# Minibinder mutations against a desulfoferrodoxin domain protein

The target was a bacterial desulfoferrodoxin ferrous iron-binding domain-containing protein. Its site comprised a helical N-terminal stretch, a set of strands and the neighbouring loops.

Target sequence: MSDRREFLKISLAAAAGMAAAHVLPASAESAALPDGIVYSAEKPGKWSEKVKSHAPVATVNGNKVSVKTEHGMSEEHYIVRHTLVSKTGEVLGEKTFHPSDKEAVSVFEIPAGHTALFATSFCNKHDFWVTAFTI

Starting 90-residue minibinder: HQRRARITFEELREFFRRLARERGVDYELIRRLMDRYGPLFEDPEELMRELVRRLGRVGIEAALEFQGLFERAVFDAEQAARRRRRRRRQ

Folding the sequences together gives this model.
């Protein structure tokens, strides 16, 4: 089980070391995707009238964060899933909702060592939303 | 509710291939990461977590965009599976 992940880590470290020695071209950061995939209160794009109901609100209490999307829940239109994501892209927590759930609220543990995180909220009709917050 | 739709490796690859074609988007970095690391994982969810983490080293914006695409792909796969089960029971 762990041998495959350890092998991947060793391979990635070797590749990263070689790339650093030879300077990656600037086009390597062309990983930027087109607009219209991630939405936020600051950049709501085509969903400017959906911010209050789709941008997740993160409330930090000690070593926990409560993430809420103020949205109705129904079979046709609901918040499908929340995640908590670090600055390095690590998913620190996740909760998948059912359409029958009363509300889209999640509580996640915050591991030590973070100063900022991202709360994400995926709606089946109105796409993927992100709220950055500080700890 | 521990059971949810699981995207397969082939469905994940076809999803990104279709998205690149339909939206005229160059997903070259994602494709290279899929090709390089895909064979090392036993299930697509583990691969997806590693891809998001790896893209985060390039920039958190790329990681979040990739995650948004993956969330859509998983939801669509679940809906398709639900439609197939309903037709088989009819």
């Amino acid at each position: 089980m762990s041998d495959r992940r350890e092998f991947l880590k060793i391979s990635l470290a070797a590749a990263a070391g070689m790339a650093a020695a030879h300077v990656l071209p600037a086009s390597a950061e062309s990983a930027a995707l087109p607009d219209g995939i991630v939405y936020s209160a600051e950049k709501p794009g085509k969903w400017s009238e959906k911010v209050k109901s789709h941008a997740p609100v993160a409330t930090v209490n000690g070593n926990k964060v409560s993430v809420k999307t103020e949205h109705g829940m129904s079979e046709e239109h609901y918040i499908v899933r929340h995640t908590l994501v670090s600055k390095t892209g690590e998913v620190l927590g996740e909760k998948t909702f059912h359409p029958s759930d009363k509300e889209a609220v999640s509580v996640f543990e915050i591991p030590a060592g973070h100063t900022a995180l991202f709360a994400t909220s995926f709606c089946n009709k109105h796409d993927f939303w992100v709220t950055a917050f500080t700890i | 509710h521990q059971r949810r739709a699981r995207i397969t490796f082939e469905e994940l690859r076809e999803f990104f291939r279709r998205l690149a074609r339909e939206r005229g988007v160059d997903y070259e970095l994602i494709r290279r990461l899929m090709d390089r690391y895909g064979p090392l994982f036993e299930d697509p969810e583990e691969l997806m977590r590693e891809l998001v983490r790896r893209l985060g080293r390039v920039g958190i914006e790329a990681a979040l965009e990739f995650q948004g695409l993956f969330e859509r792909a998983v939801f669509d796969a679940e809906q398709a599976a639900r439609r197939r089960r309903r037709r088989r029971r009819q």

All structures and binding effects were predicted by computer, and none was measured. Each candidate was made from the running best, initially the starting design, and its mutations were carried forward only where stated.

## 1. p.Ala62Ile and p.Phe75Asn

Binder Phe75, in helix 4, lay against target Tyr78, Val80, Phe122 and Asn124; Ala62 had no stable contact. When both mutations were introduced, predicted binding was far looser. No reliable pose emerged, possibly because asparagine could not cover that largely hydrophobic patch.

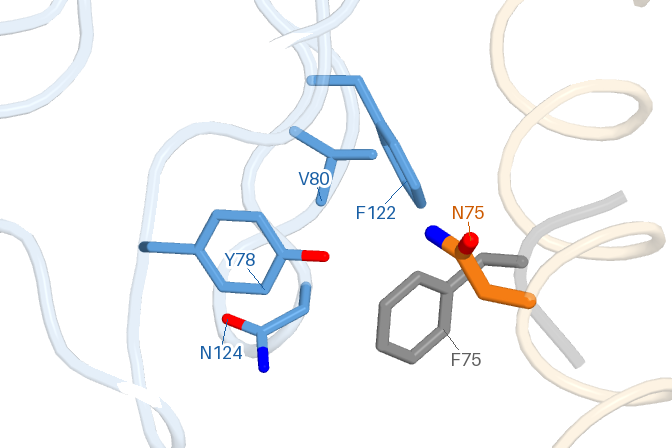
Binder p.Phe75Asn laid onto the earlier pose, with the old side chain gray, the new one orange, and target Tyr78, Val80, Phe122 and Asn124 blue. Only one of the repeated predictions is pictured each time, with dashes for its possible hydrogen bonds; the text follows the consensus of the predictions, so the two can differ.

## 2. p.Ile30Thr and p.Val52Asn

Binder Val52, in helix 3, rested on target Gly89; Ile30 had no regular partner. Judged against the running best, the pair left predicted binding about the same. Asn52 only grazed target Thr88, Gly89 and Val91, suggesting that the valine's packing was dispensable.

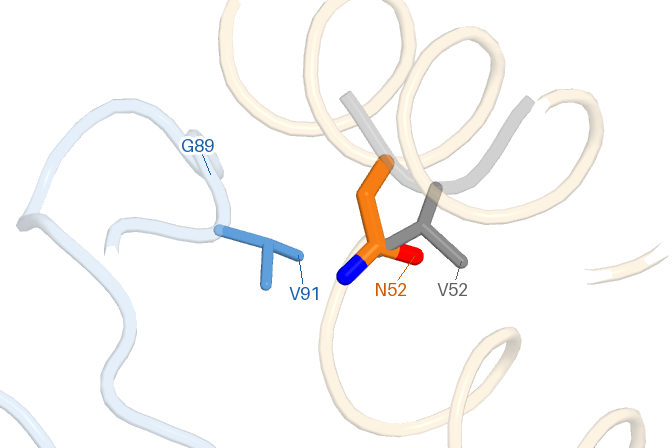
Binder p.Val52Asn with target Gly89 and Val91.

## 3. p.Leu29Lys and p.Arg72Lys

Binder Arg72, in helix 4, touched target Phe122, hydrogen-bonded to the Asn124 backbone and formed a salt bridge with Asp127. Binder Leu29 lacked a lasting contact. The predicted binding verdict: worsened. Lys72 kept only the Phe122 contact, so positive charge alone probably could not replace arginine's branched hydrogen-bonding group.

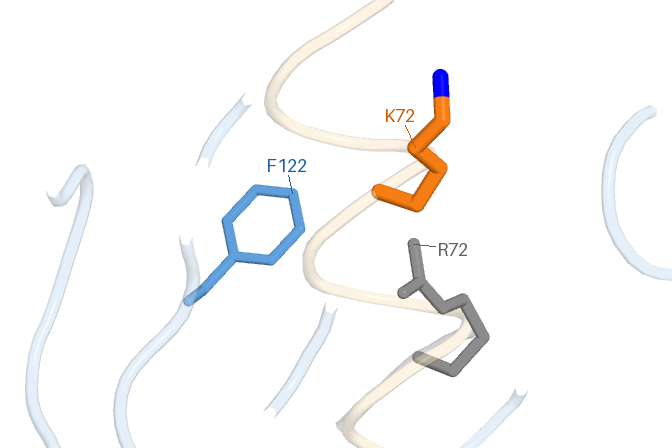
Binder p.Arg72Lys with target Phe122.

## 4. p.His1Phe and p.Leu40Phe

Binder Leu40, in helix 2, brushed target Phe7, while the terminal His1 had no stable partner. Built from the running best, this variant was predicted to be much the weaker binder. It could not be placed with confidence, which those sparse contacts did not explain.

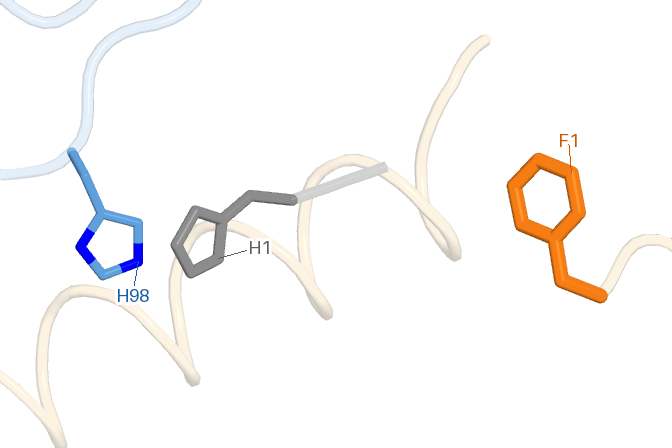
Binder p.His1Phe laid onto the earlier pose, with target His98.

## 5. p.Tyr27Arg and p.Arg53Lys

Binder loop residue Tyr27 grazed target Pro34, and Arg53, in helix 3, grazed target Thr88 and Gly89. Introducing the pair gave looser predicted binding. The pose shifted, leaving Arg27 without a steady contact and Lys53 just reaching Thr88. Such faint contacts offered no clear cause.

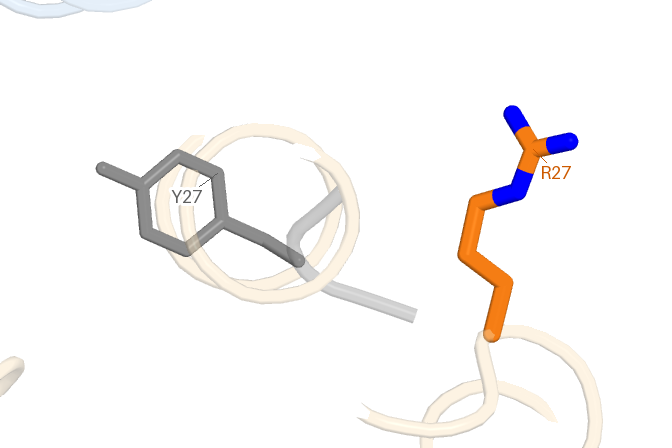
Binder p.Tyr27Arg, with no target residue near enough to draw.

## 6. p.Glu45Val and p.Gly56Arg

In binder helix 3, Glu45 sat near the like-charged target Glu94, and Gly56 skimmed target Lys87, Thr88 and Gly89. Against the running best, the mutations diminished predicted binding. Val45 made no stable contact, while Arg56 packed against Gly89 and hydrogen-bonded to its backbone. The pose shifted, perhaps because a long side chain crowded this target loop.

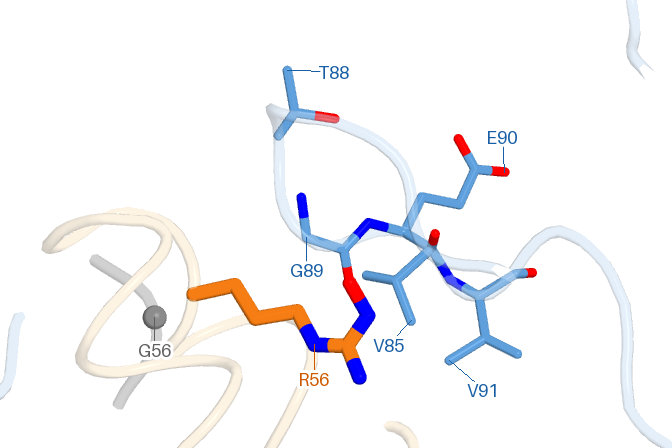
Binder p.Gly56Arg with target Val85, Thr88, Gly89, Glu90 and Val91.

## 7. p.Leu29Asp and p.Leu64Lys

Binder Leu64, in helix 4, nestled against target Phe118 and Val130; Leu29 had no regular partner. The computed verdict on binding: greatly worsened. No dependable pose remained. Burying a charge among hydrophobic residues was a likely cost, although Asp29 may have contributed.

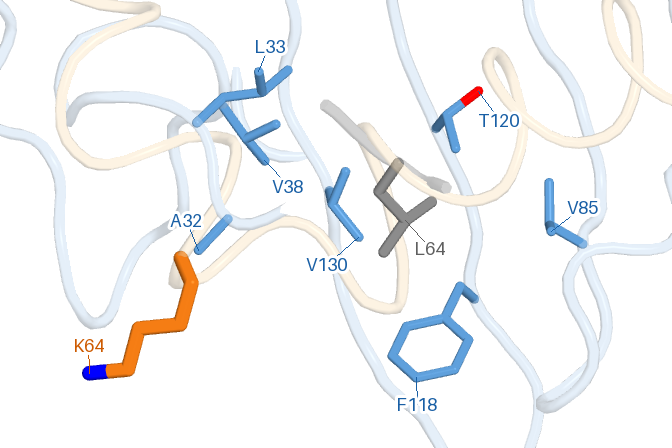
Binder p.Leu64Lys laid onto the earlier pose, with target residues including Val85, Phe118 and Val130.

## 8. p.Val58Tyr and p.Gln67Leu

Binder Gln67, in helix 4, hydrogen-bonded to target Thr83 and touched Phe128; binder Val58, in helix 3, had no lasting contact. This variant was the stronger predicted binder and became the running best, carrying both mutations forward.

Leu67 kept the Phe128 contact without the hydrogen bond, and Tyr58 had no steady partner. In the shifted pose, binder Arg4 reached target Arg81, and binder Arg82 formed a salt bridge with target Glu75. Leucine may have suited the nonpolar surface better than glutamine, but neither mutation was tested alone.

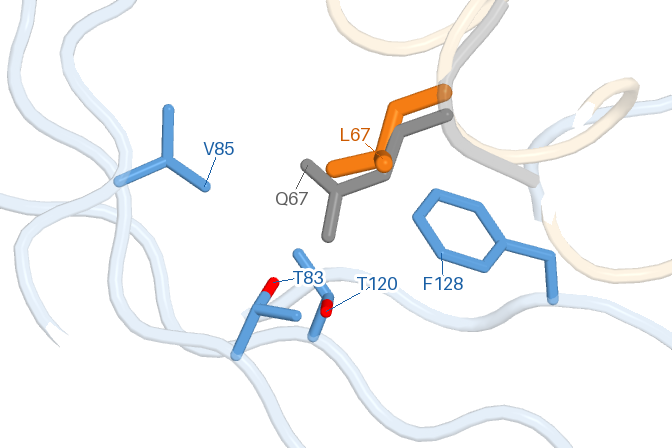
Binder p.Gln67Leu with target Thr83, Val85, Thr120 and Phe128.

## 9. p.Gly24Trp and p.Gly56His

Binder Gly24, in a loop, had no stable contact, while Gly56 skimmed target Lys87, Thr88 and Gly89. With both mutations introduced, modelled binding was much looser. The binder adopted a different pose in which neither new residue steadily engaged the target. Either glycine may have allowed a close approach or backbone shape that a large ring prevented.

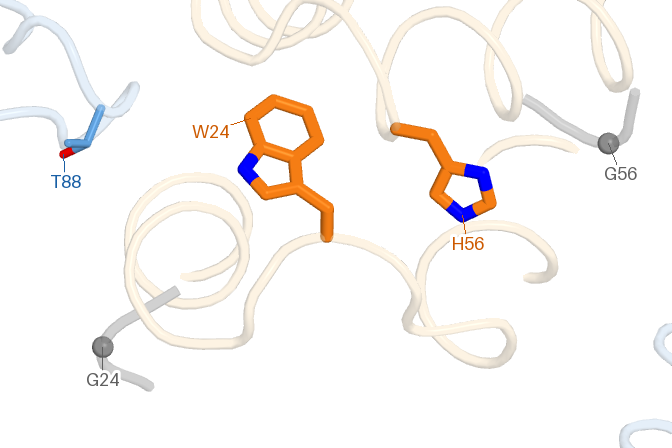
Binder p.Gly56His and p.Gly24Trp with target Thr88.

## 10. p.Leu51Trp and p.Val52Phe

In binder helix 3, Leu51 had no consistent partner and Val52 rested on target Gly89. Relative to the running best, the pair reduced predicted binding. Trp51 reached target Met18, but Phe52 only brushed target Thr88, Gly89 and Val91. Two adjacent aromatics were possibly too bulky for the previous pose.

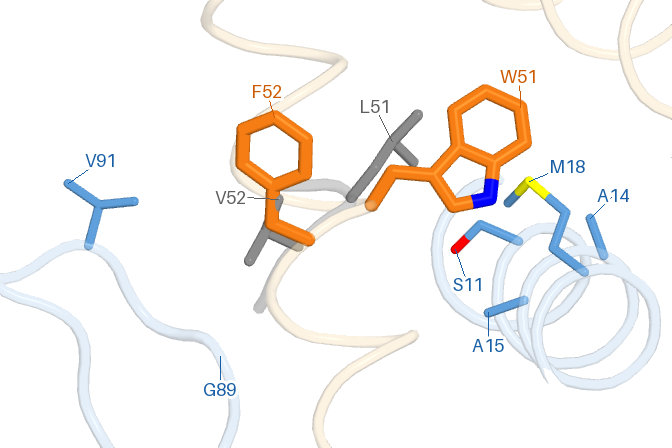
Binder p.Leu51Trp and p.Val52Phe with target residues including Met18, Gly89 and Val91.

## 11. p.Glu65His and p.Leu67Ser

In binder helix 4, Glu65 lay against target Leu33, Ile37 and Val38, and Leu67 against target Phe128. The predicted binding verdict: about steady. His65 met target Leu33, Pro34 and Ile37, and Ser67 still touched Phe128, suggesting that leucine's hydrophobic bulk was not essential there.

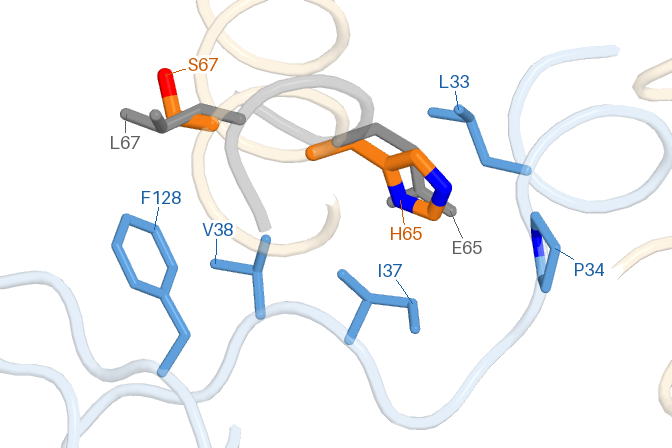
Binder p.Glu65His and p.Leu67Ser with target Leu33, Pro34, Ile37, Val38 and Phe128.

## 12. p.Leu19Ile and p.Phe75Tyr

Binder Phe75 covered target Tyr78, Val80, Phe122 and Asn124; Leu19, in helix 1, had no stable contact. The resulting variant was predicted to bind more strongly and became the running best, with both mutations retained.

Tyr75 preserved the ring's packing and added a hydrogen bond to Asn124, although the salt bridge from binder Arg82 to target Glu75 was lost. The added hydroxyl plausibly helped by pairing with the patch's polar edge. Ile19 made no steady contact, but an indirect effect could not be excluded.

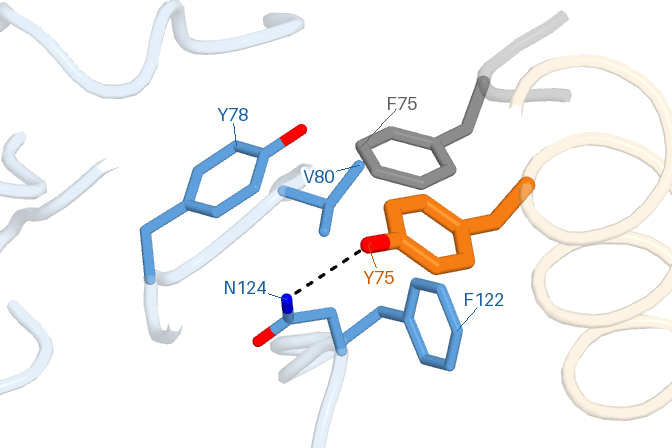
Binder p.Phe75Tyr with target Tyr78, Val80, Phe122 and Asn124.

## 13. p.Val52Ala and p.Glu61Ala

Binder Val52 touched target Gly89; Glu61, in helix 4, had no regular partner. Introducing both alanines held predicted binding roughly steady. Ala52 just reached target Thr88 and Gly89, while binder Leu67 exchanged target Phe128 for Val85 and Val91. One hydrophobic contact apparently could stand in for another.

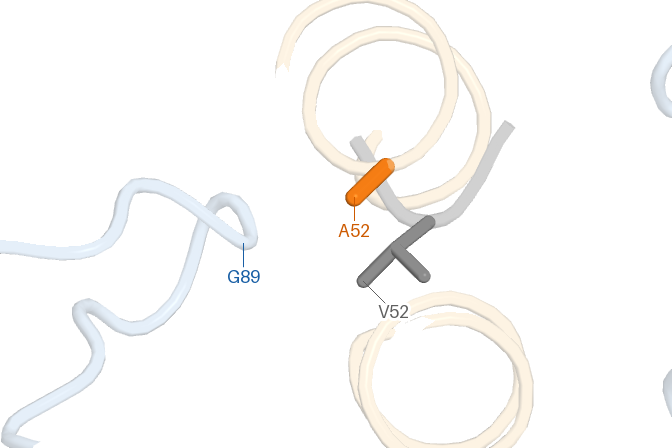
Binder p.Val52Ala with target Gly89.

## 14. p.Glu45Asn and p.Leu55Ile

In binder helix 3, Glu45 now formed a salt bridge with target Arg81 near Glu94, and Leu55 lay on target Ala16 and Ala20. Judged against the running best, the pair conferred essentially no change in predicted binding. Asn45 hydrogen-bonded to Arg81, and Ile55 grazed target Ile10. Reduced repulsion and new contacts, including a salt bridge from binder Arg23 to target Asp127, may have offset the losses.

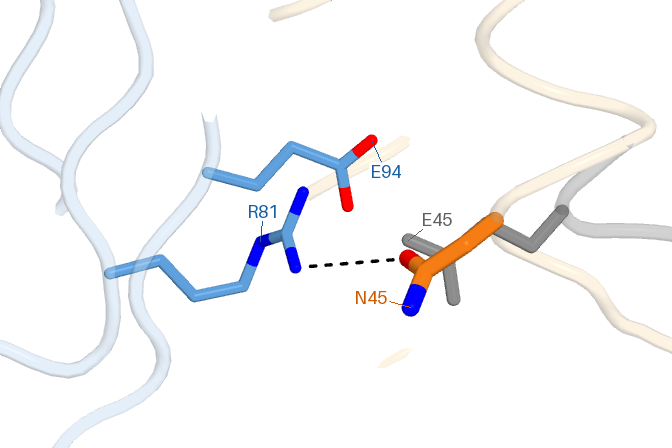
Binder p.Glu45Asn with target Arg81 and Glu94.

## 15. p.Tyr37Asp and p.Leu69Asp

Binder Tyr37, in helix 2, contacted target Ser11 and Leu12; binder Leu69, in helix 4, contacted target Ile37. The modelled binding verdict: sharply worsened. No trustworthy pose was found, probably because carboxylates are costly to strip of water against nonpolar side chains.

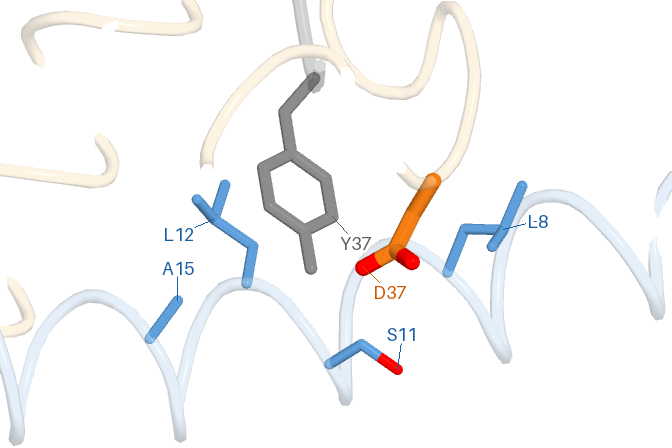
Binder p.Tyr37Asp laid onto the earlier pose, with target Leu8, Ser11, Leu12 and Ala15.

## 16. p.Tyr37Trp and p.Val52Ser

Binder Tyr37 rested on target Ser11 and Leu12, and Val52 on target Gly89. The variant was predicted to be neither clearly stronger nor weaker than the running best. Trp37 had no lasting contact, while Ser52 hydrogen-bonded to the Gly89 backbone. Gains elsewhere, such as binder Val25 meeting target Ile37, possibly compensated.

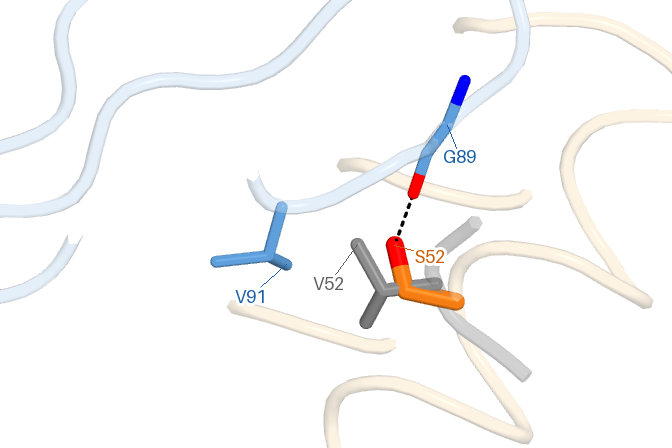
Binder p.Val52Ser with target Gly89 and Val91.

## 17. p.Arg53Gln and p.Leu55Phe

Binder Arg53 brushed target Thr88 and Gly89, and Leu55 sat against target Ala16 and Ala20. Once the mutations were introduced, predicted binding loosened. Gln53 packed against target Gly89 and Glu90, with a hydrogen bond between its backbone and Gly89's, but Phe55 found no stable partner. Since isoleucine had lost the same alanine contacts without evident cost, the ring's bulk was one possible cause.

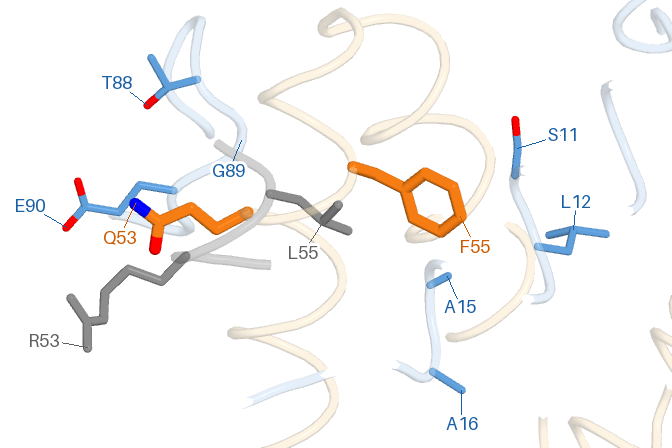
Binder p.Leu55Phe and p.Arg53Gln with target residues including Ala16, Gly89 and Glu90.

## 18. p.Arg23Lys and p.Glu65Phe

Binder Arg23, in helix 1, hydrogen-bonded to the backbone of target Asp35; binder Glu65 touched target Ile37 and Val38. Compared with the running best, the pair greatly diminished predicted binding. Lys23 lost that bond and sat near target Lys46, while Phe65 met target Leu33, Pro34 and Ile37. The tolerated His65 had the same partners, which hinted at the lost bond and lysine repulsion without clearing Phe65.

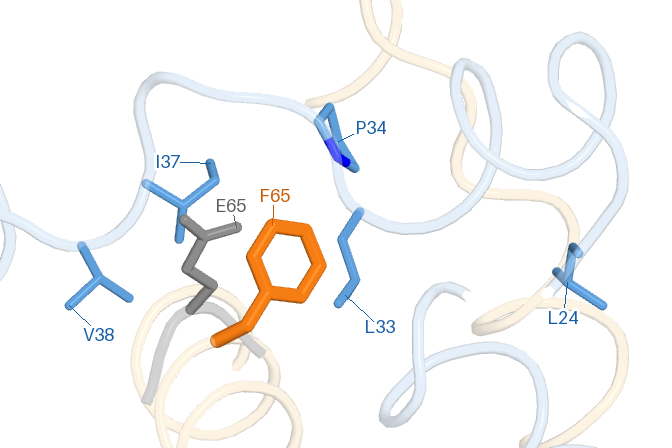
Binder p.Glu65Phe with target Leu24, Leu33, Pro34, Ile37 and Val38.

## 19. p.Tyr37Leu and p.Phe41Met

Binder Tyr37 touched target Ser11 and Leu12, sharing the latter with binder loop residue Phe41. The computed binding verdict: roughly steady. Neither replacement held a stable contact in the shifted pose, suggesting that this aromatic packing contributed little.

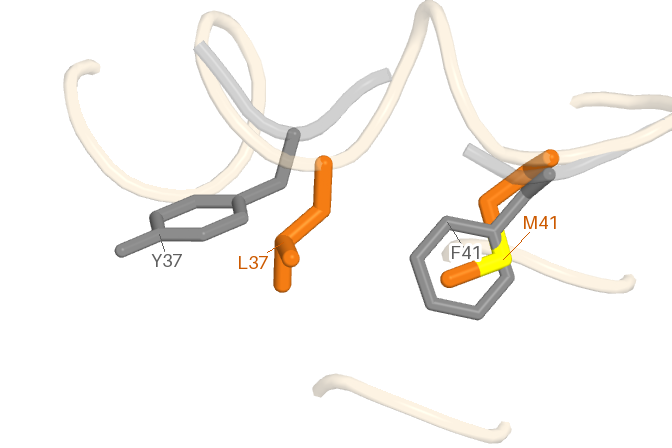
Binder p.Tyr37Leu and p.Phe41Met, with no target residue near enough to draw.

## The overall best and what the predictions favored

Candidate 12 was the overall best, combining p.Leu19Ile, p.Val58Tyr, p.Gln67Leu and p.Phe75Tyr. Its predicted binding was far better than the starting design's, and its interface was modelled with confidence.

Final sequence: HQRRARITFEELREFFRRIARERGVDYELIRRLMDRYGPLFEDPEELMRELVRRLGRYGIEAALEFLGLFERAVYDAEQAARRRRRRRRQ

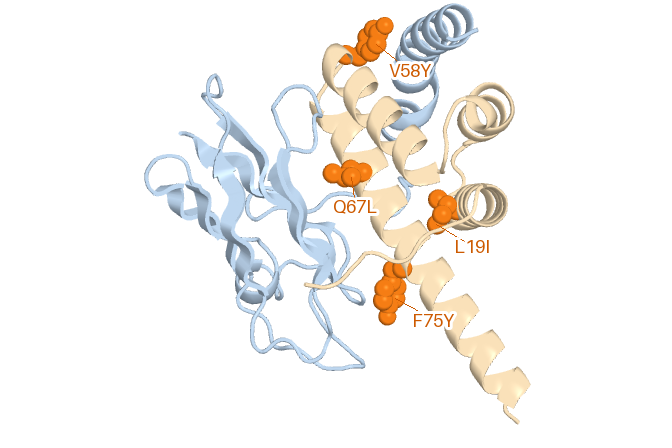
The whole final complex, with the target pale blue, the binder pale orange and side chains that differ from the start as orange spheres.

Because mutations came in pairs, preferences at single positions remained inferences. The predictions favored an interface anchored by binder helix 4. Position 75 suited an aromatic ring, preferably a tyrosine bonding to target Asn124, and position 72 an arginine reaching target Asn124 and Asp127. Hydrophobic side chains suited position 64, against target Val85, Phe118 and Val130, and position 69, against target Ile37. Position 67 accepted leucine or serine. Binder Glu71 formed a salt bridge with target Arg81 but was never varied.

Elsewhere in the binder, the predictions favored keeping Arg23, Gly24 and Gly56, with a small or medium side chain at 52 and an aliphatic one at 55. Position 37 tolerated tyrosine, tryptophan or leucine. The changes to avoid, by these predictions, were new charges against hydrophobic patches, lysine in place of hydrogen-bonding arginines, and added bulk beside the target's Gly89 loop, even when it brought a new contact.